# Mutating a minibinder against a ribonuclease P protein

Target, the ribonuclease P protein component from Prosthecochloris: MDDGQPGCCLQKRDILRGRTAVSRLFAEGRSVRSGRVRLVFLERDASVADAGSSPVRAMFVVSKRNVASAVTRNRLKRLMREAYRLERTEVREYSLPGKAGLLDLAFIYAGKKPANISLHMVRRDIRSLLEDLSGRIGAG

Starting binder, 70 residues: QIELSDDERIDIYKELSKVLLEAEKEAEATGDPEESKRIVKEALSKAFNELIGPFADEGFLPEYFEFLEN

Predicted starting complex, target first:
Amino acid sequence: MDDGQPGCCLQKRDILRGRTAVSRLFAEGRSVRSGRVRLVFLERDASVADAGSSPVRAMFVVSKRNVASAVTRNRLKRLMREAYRLERTEVREYSLPGKAGLLDLAFIYAGKKPANISLHMVRRDIRSLLEDLSGRIGAG
Amino acid sequence: QIELSDDERIDIYKELSKVLLEAEKEAEATGDPEESKRIVKEALSKAFNELIGPFADEGFLPEYFEFLEN
């Protein structure tokens, strides 16, 4: 199994994992893109909430087809995790009106050649996505 | 060389995930782990061939499974 947690400050309960949960996210979720990053998101039904999981769970994806180098893929995953960690206060301040505040997220690198990608660039994209998300889930 | 766009790949993952969720429901009803694995793999293979065959390459399904296990 590929290491899904290297160097990230997010807690285990904040990480979206599990074949069924990920499949549901893609099957039922909605998608938006900002710059080099795409976000797929799904509001979870409170009646099926998992005990012990954070209200907002996130996963970070860089496809082999998009980025051939494993070293580069791992670096991009780390950048997206760090960017999300730094920008996530936007999400933590939003409650889902009448829906329990449960949210699954997938951040997918969708940019072209990843030369000279910086944390600042990824943070900008992630922040824009989180602002867009807050408007779509009724928090604003 | 023709490549699927990120939008197209996400749409395909969505359709494959719908098939997977339905197959897992059917497989769970059997109560047999080996039969469950076969039901799921057959459903995904069929969906892959019917829905995305013209756009498929050798790397797509391995990428999708890697994606699910991340």

The site comprised a target helix spanning R19 to E28, neighbouring strands and a basic loop carrying K64 and R65. The binder met it mainly through helices 1 and 3. All structures and outcomes here were computed rather than measured. Each variant was built on and compared with the baseline, the best design up to that point.

## 1. I10L+E24R

In binder helix 1, I10 packed against target R38, while E24 grazed target R19 and T20. I10L+E24R was probably a much worse binder. No reliable complex emerged, and the effects of reshaping one side chain and reversing another's charge could not be separated.

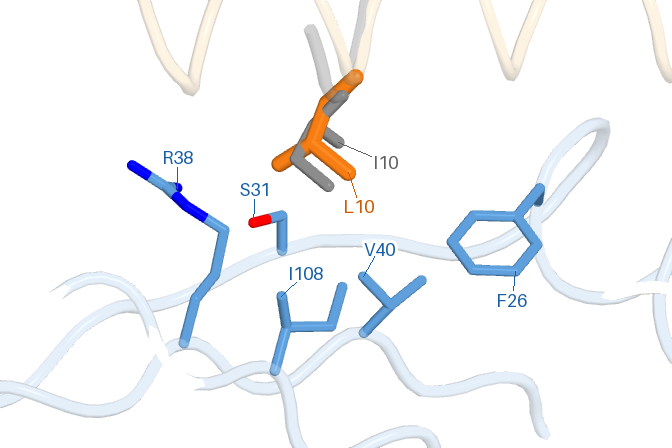
I10L near target F26, R38 and V40, with the old side chain gray, the new one orange and target residues blue. Each close-up shows one of several predicted models, with close polar atoms joined by dashes; the description keeps to bonds found in a majority of the models.

## 2. R9S+K18W

In helix 1, R9 sat near the like charge of target R65, and K18 rested on target A27. R9S+K18W underperformed the baseline in the prediction. S9 made no lasting contact, while W18 hydrogen-bonded to A27's backbone and packed against A27 and E28. Binder F60 gained target R65, but binder K14 lost its packing on F26, which may have offset the additions.

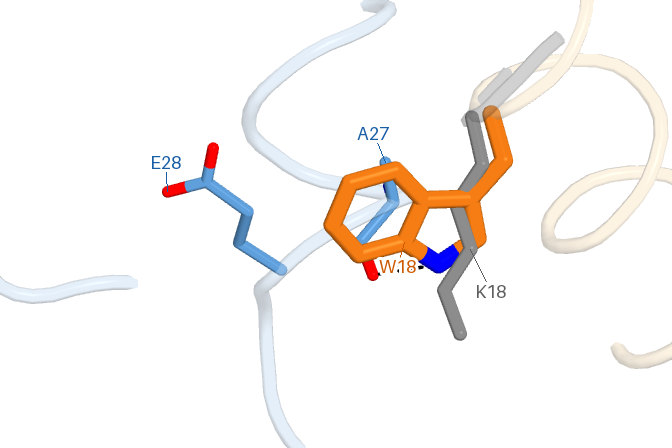
K18W beside target A27 and E28.

## 3. I10E

I10E placed a carboxylate where isoleucine had leaned on target R38. Predicted affinity fell sharply, and the binder found no dependable position. Despite the nearby arginine, this spot probably needed nonpolar packing, since burying a charge costs it favorable contact with water.

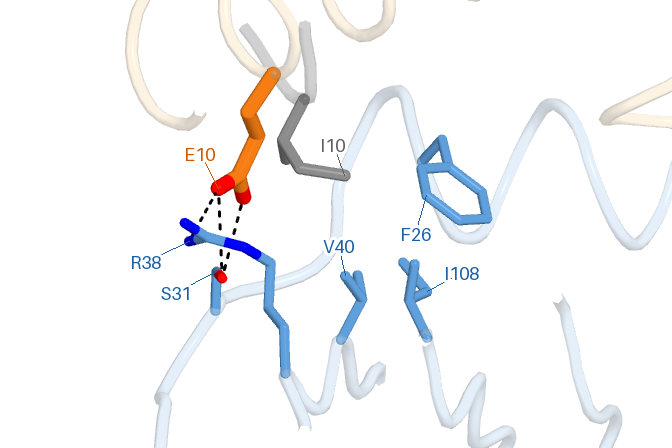
I10E among target F26, R38, V40 and I108.

## 4. R9W+E34A

R9 still faced target R65, while E34 in helix 2 had no consistent target contact. R9W+E34A tightened modelled binding and became the baseline. W9 packed against target S63, and A34 stayed off the interface. Binder I10, E63 and F67 gained packing on target I108, K64 and V22, respectively. Trading charge repulsion for an aromatic surface plausibly helped, though neither mutation was tested alone.

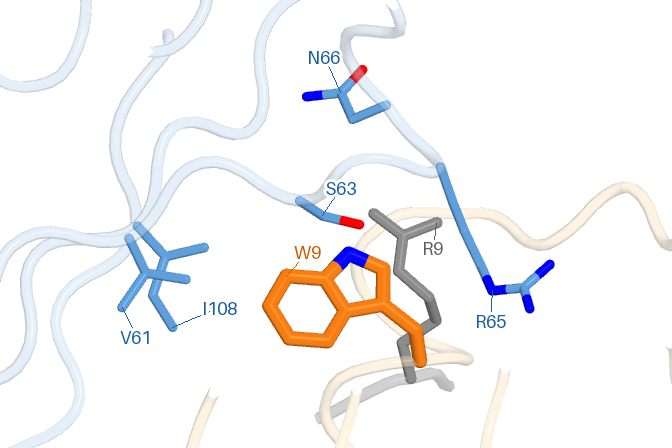
R9W near target V61, S63, R65 and I108.

## 5. K14Y

K14 in helix 1 packed against target F26 and A27 and hydrogen-bonded to the backbone of both and of G29. K14Y was probably a far weaker binder, and its placement was uncertain. Lysine's flexible, charged tip suits the exposed carbonyls at a helix end, which a rigid tyrosine presumably could not engage as well.

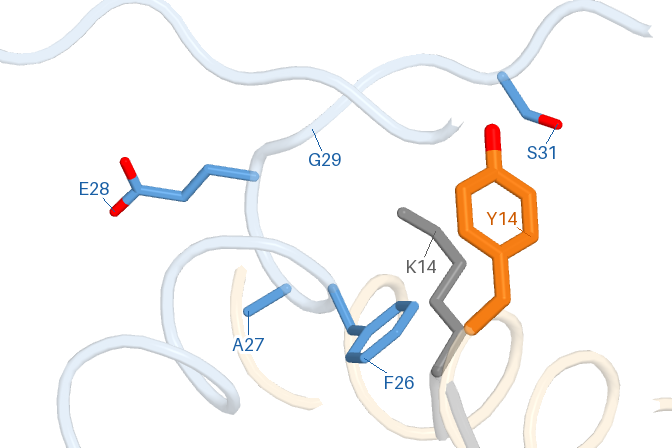
K14Y beside target F26, A27 and G29.

## 6. I10Q+V40Q

I10 now touched target R38 and I108, while the binder's own V40, in helix 2, brushed target R19. I10Q+V40Q fell far below the baseline in the prediction, without a credible complex. A polar residue at position 10 may again have hurt, but V40Q could also have disturbed the binder's fold.

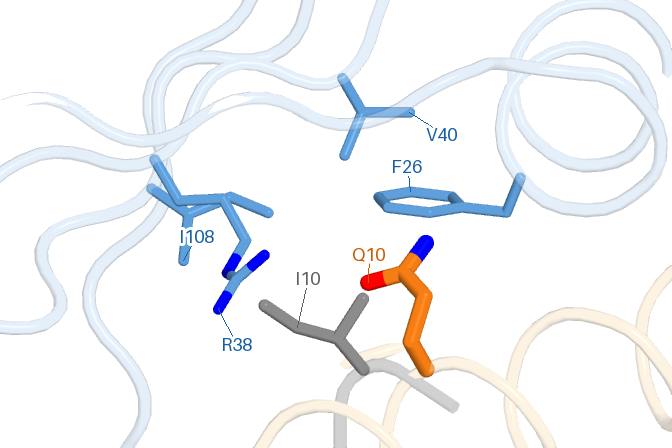
I10Q among target F26, R38, V40 and I108.

## 7. K14H+N70R

K14 held the end of the target helix. The binder's terminal N70 hydrogen-bonded to target L16's backbone, bonded through its own backbone to R17 and packed against M59. K14H+N70R brought a large predicted affinity loss and no settled arrangement. Histidine may have lacked lysine's reach, or arginine may have suited the basic surroundings poorly.

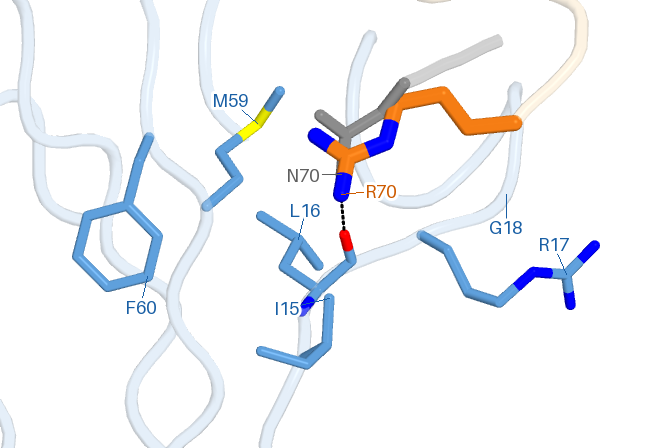
N70R near target L16, R17 and M59.

## 8. I10F+L68D

I10 lay against target R38 and I108, and L68 in helix 3 against target V22 and S23. I10F+L68D greatly loosened modelled binding, leaving no trustworthy complex. Phenylalanine might have crowded its site, while aspartate replaced a nonpolar contact with a charge. Either could have been responsible.

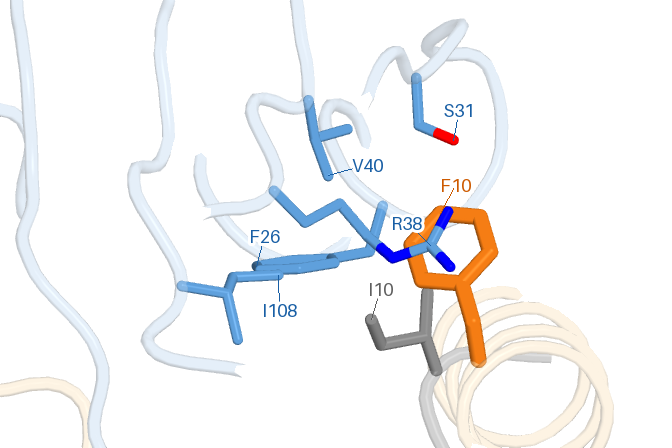
I10F among target F26, R38, V40 and I108.

## 9. E24K+G59A

In this baseline E24 formed a salt bridge with target R19, and G59 in helix 3 skimmed target R65. E24K+G59A was probably a much poorer binder and could not be placed reliably. Lysine would forfeit the bridge, but alanine might also have strained a backbone suited to glycine.

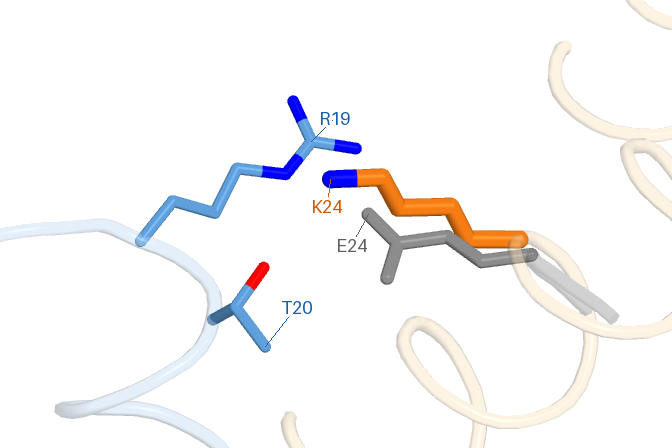
E24K near target R19 and T20, with the variant laid onto the earlier design's pose.

## 10. E66D

E66 in helix 3 formed a salt bridge with target K64. E66D performed like the baseline in the prediction and was not retained. The shorter aspartate kept no regular target contact, suggesting that this bridge contributed little.

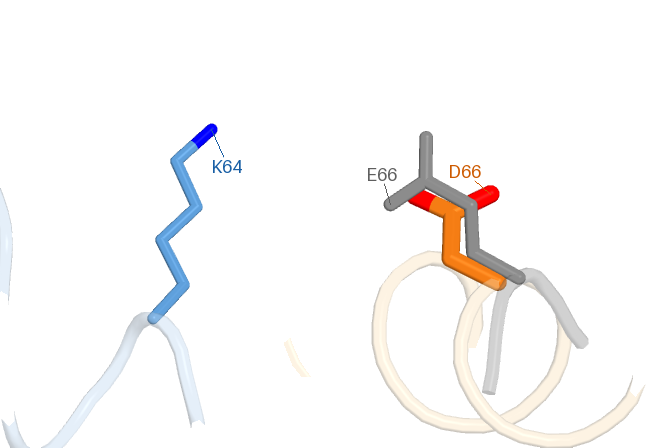
E66D beside target K64.

## 11. K18E+F67R

K18 touched target A27, while F67 in helix 3 nestled against target V22, F26, M59 and V61. K18E+F67R caused a steep predicted affinity loss, with no convincing complex. Putting a charge into that hydrophobic patch was the likelier cause, although K18E was not excluded.

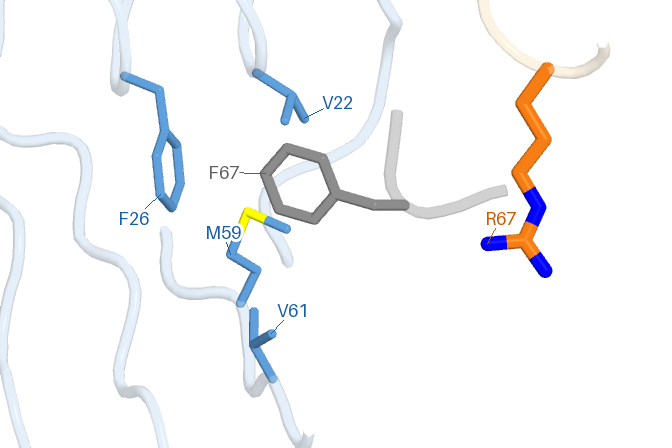
F67R among target V22, F26, M59 and V61, with the variant laid onto the earlier design's pose.

## 12. F67Y

F67Y added just a hydroxyl to the ring lying on that same patch. It weakened modelled binding severely, and the binder's position became uncertain. The patch apparently offered too little room, or no hydrogen-bond partner, for a polar tip.

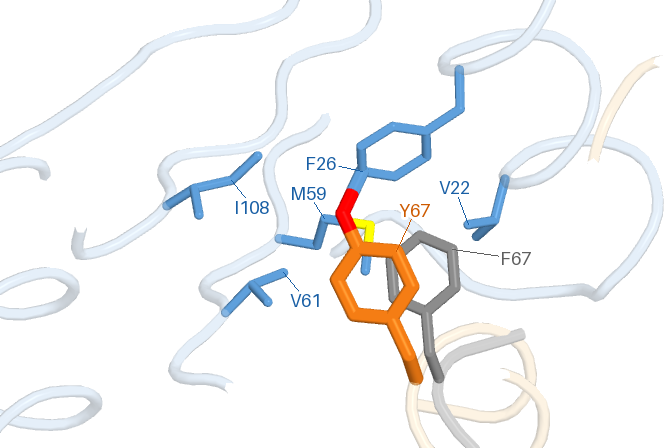
F67Y among target V22, F26, M59 and V61.

## 13. E63M+F67Y

E63 in helix 3 packed against target K64, hydrogen-bonded to its backbone and paired with R65, while F67 occupied the hydrophobic patch. E63M+F67Y was probably a far worse binder and yielded no reliable structure for the complex. F67Y alone had done the same, so the effect of methionine remained unknown.

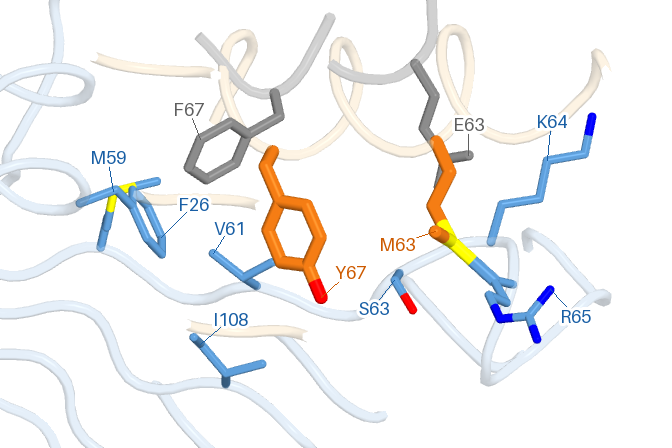
E63M+F67Y near target F26, M59, V61, K64 and R65.

## 14. L20F+F60W

L20 in helix 1 packed against target R19, while binder F60 in helix 3 only grazed target R65. L20F+F60W outperformed the baseline in the prediction and replaced it. F20 covered R19 and S23, W60 packed against R65, and binder E69 gained packing and a salt bridge with R19. Broad aromatic rings suit arginine's flat, charged end, which may explain the gain, though the credit could not be divided.

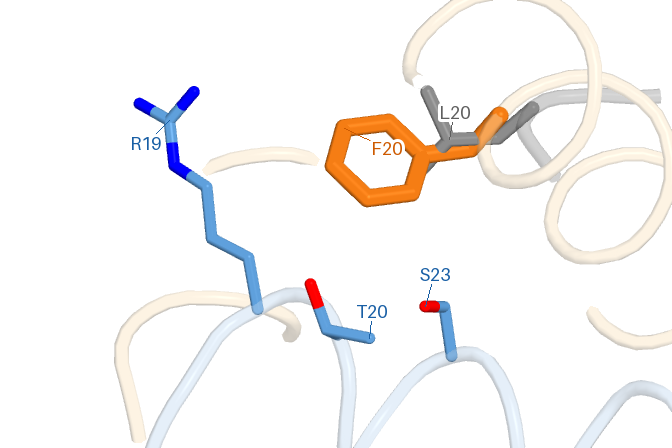
L20F beside target R19, T20 and S23.

## 15. I10L

I10, still against target R38 and I108, was changed to leucine alone. Predicted affinity rose, and I10L joined the baseline. L10 packed against target F26, R38 and V40. Binder W9 gained F26 and V61, and K14 gained a hydrogen bond to F26's backbone. Leucine's different branching probably fitted the shared hydrophobic surface better. The loss in variant 1 therefore may have reflected E24R or the earlier sequence background.

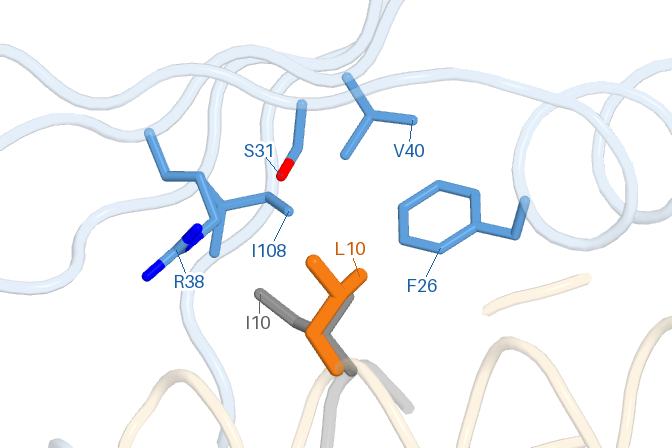
I10L among target F26, R38, V40 and I108.

## 16. F20L+N70Q

F20 covered target R19 and S23, while N70 engaged target L16, R17 and M59. F20L+N70Q loosened modelled binding. L20 retained only R19, and Q70 lost the hydrogen bonds, merely brushing target R17, M59, F60 and V61. Both the smaller nonpolar side chain and the longer amide plausibly contributed.

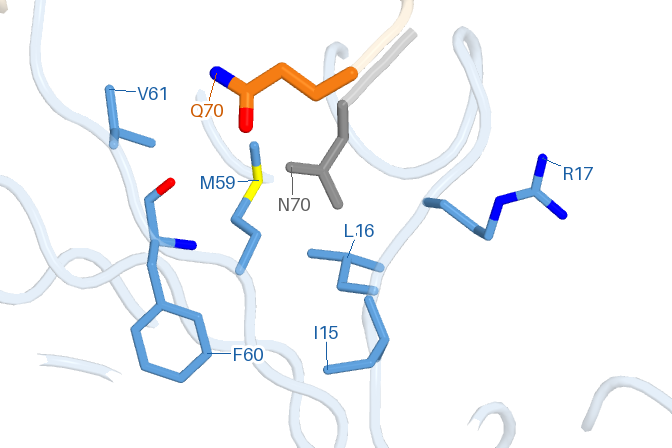
N70Q near target L16, R17, M59 and V61.

## 17. K14R+G59S

K14 packed against target F26 and hydrogen-bonded to the F26 and G29 backbone, while G59 skimmed target R65. K14R+G59S was probably a neutral change and was not kept. R14 bonded to the backbone of F26, A27 and G29 and packed against A27, so arginine seemed able to fill lysine's role. S59 hydrogen-bonded to R65 and binder F65 reached target R19, but binder E63 lost its bond to K64's backbone.

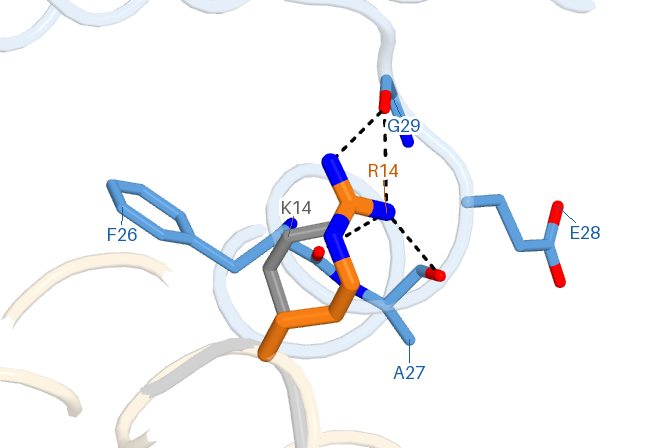
K14R beside target F26, A27 and G29.

## 18. E24R+E63D

E24 paired with target R19, and E63 engaged target K64 and R65. E24R+E63D matched the baseline in the prediction, leaving it in place. R24 hydrogen-bonded to target T20, while D63 formed salt bridges with both K64 and R65. The R19 bridge thus appeared dispensable in this background, although D63 may have compensated.

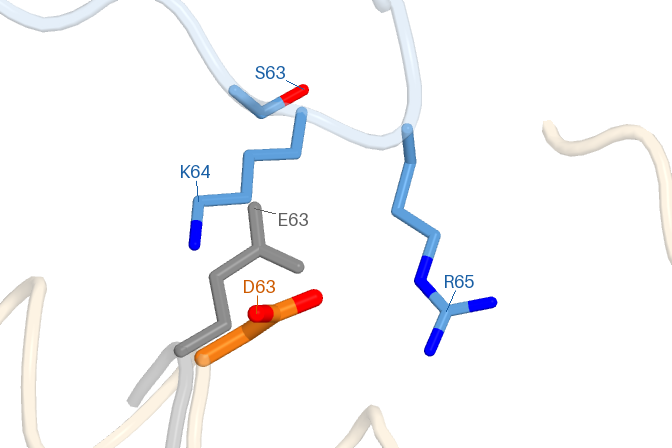
E63D beside target S63, K64 and R65.

## The resulting design

Variant 15 was the best overall, carrying R9W+I10L+L20F+E34A+F60W. It was predicted to bind far better than the starting design, with a confidently modelled interface.

Final sequence: QIELSDDEWLDIYKELSKVFLEAEKEAEATGDPAESKRIVKEALSKAFNELIGPFADEGWLPEYFEFLEN

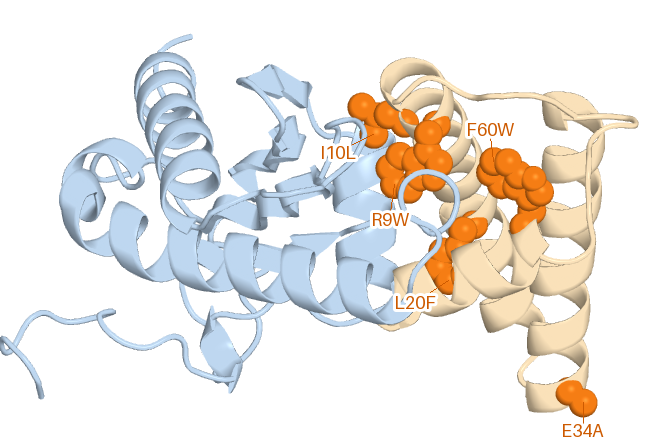
The final complex, with the target pale blue, the binder pale orange and side chains that differ from the start as orange spheres.

## What this target wants from a binder

The predictions favored nonpolar coverage of target V22, F26, V40, M59, V61 and I108, supplied by binder W9, L10 and F67. Leucine beat isoleucine at position 10, and position 67 preferred phenylalanine to tyrosine. They also favored a long, positive side chain at position 14, lysine or arginine, against the carbonyls ending the target helix, and the aromatic pair F20 and W60 against target R19 and R65.

Acidic binder residues complemented the basic rim: D6 with target R33, D7 with R38, D57 and E63 with R65, and E69 with R19. Most were not tested individually, and the bridges from E24 and E66 appeared less important. Keeping L68 and N70 was also favored, though they were changed only in double mutants.

The predictions argued most clearly against a carboxylate at position 10, tyrosine at 14 and a polar tip at 67. Additional contacts alone did not ensure a predicted gain, and a mutation that lost in one combination could still help in another background.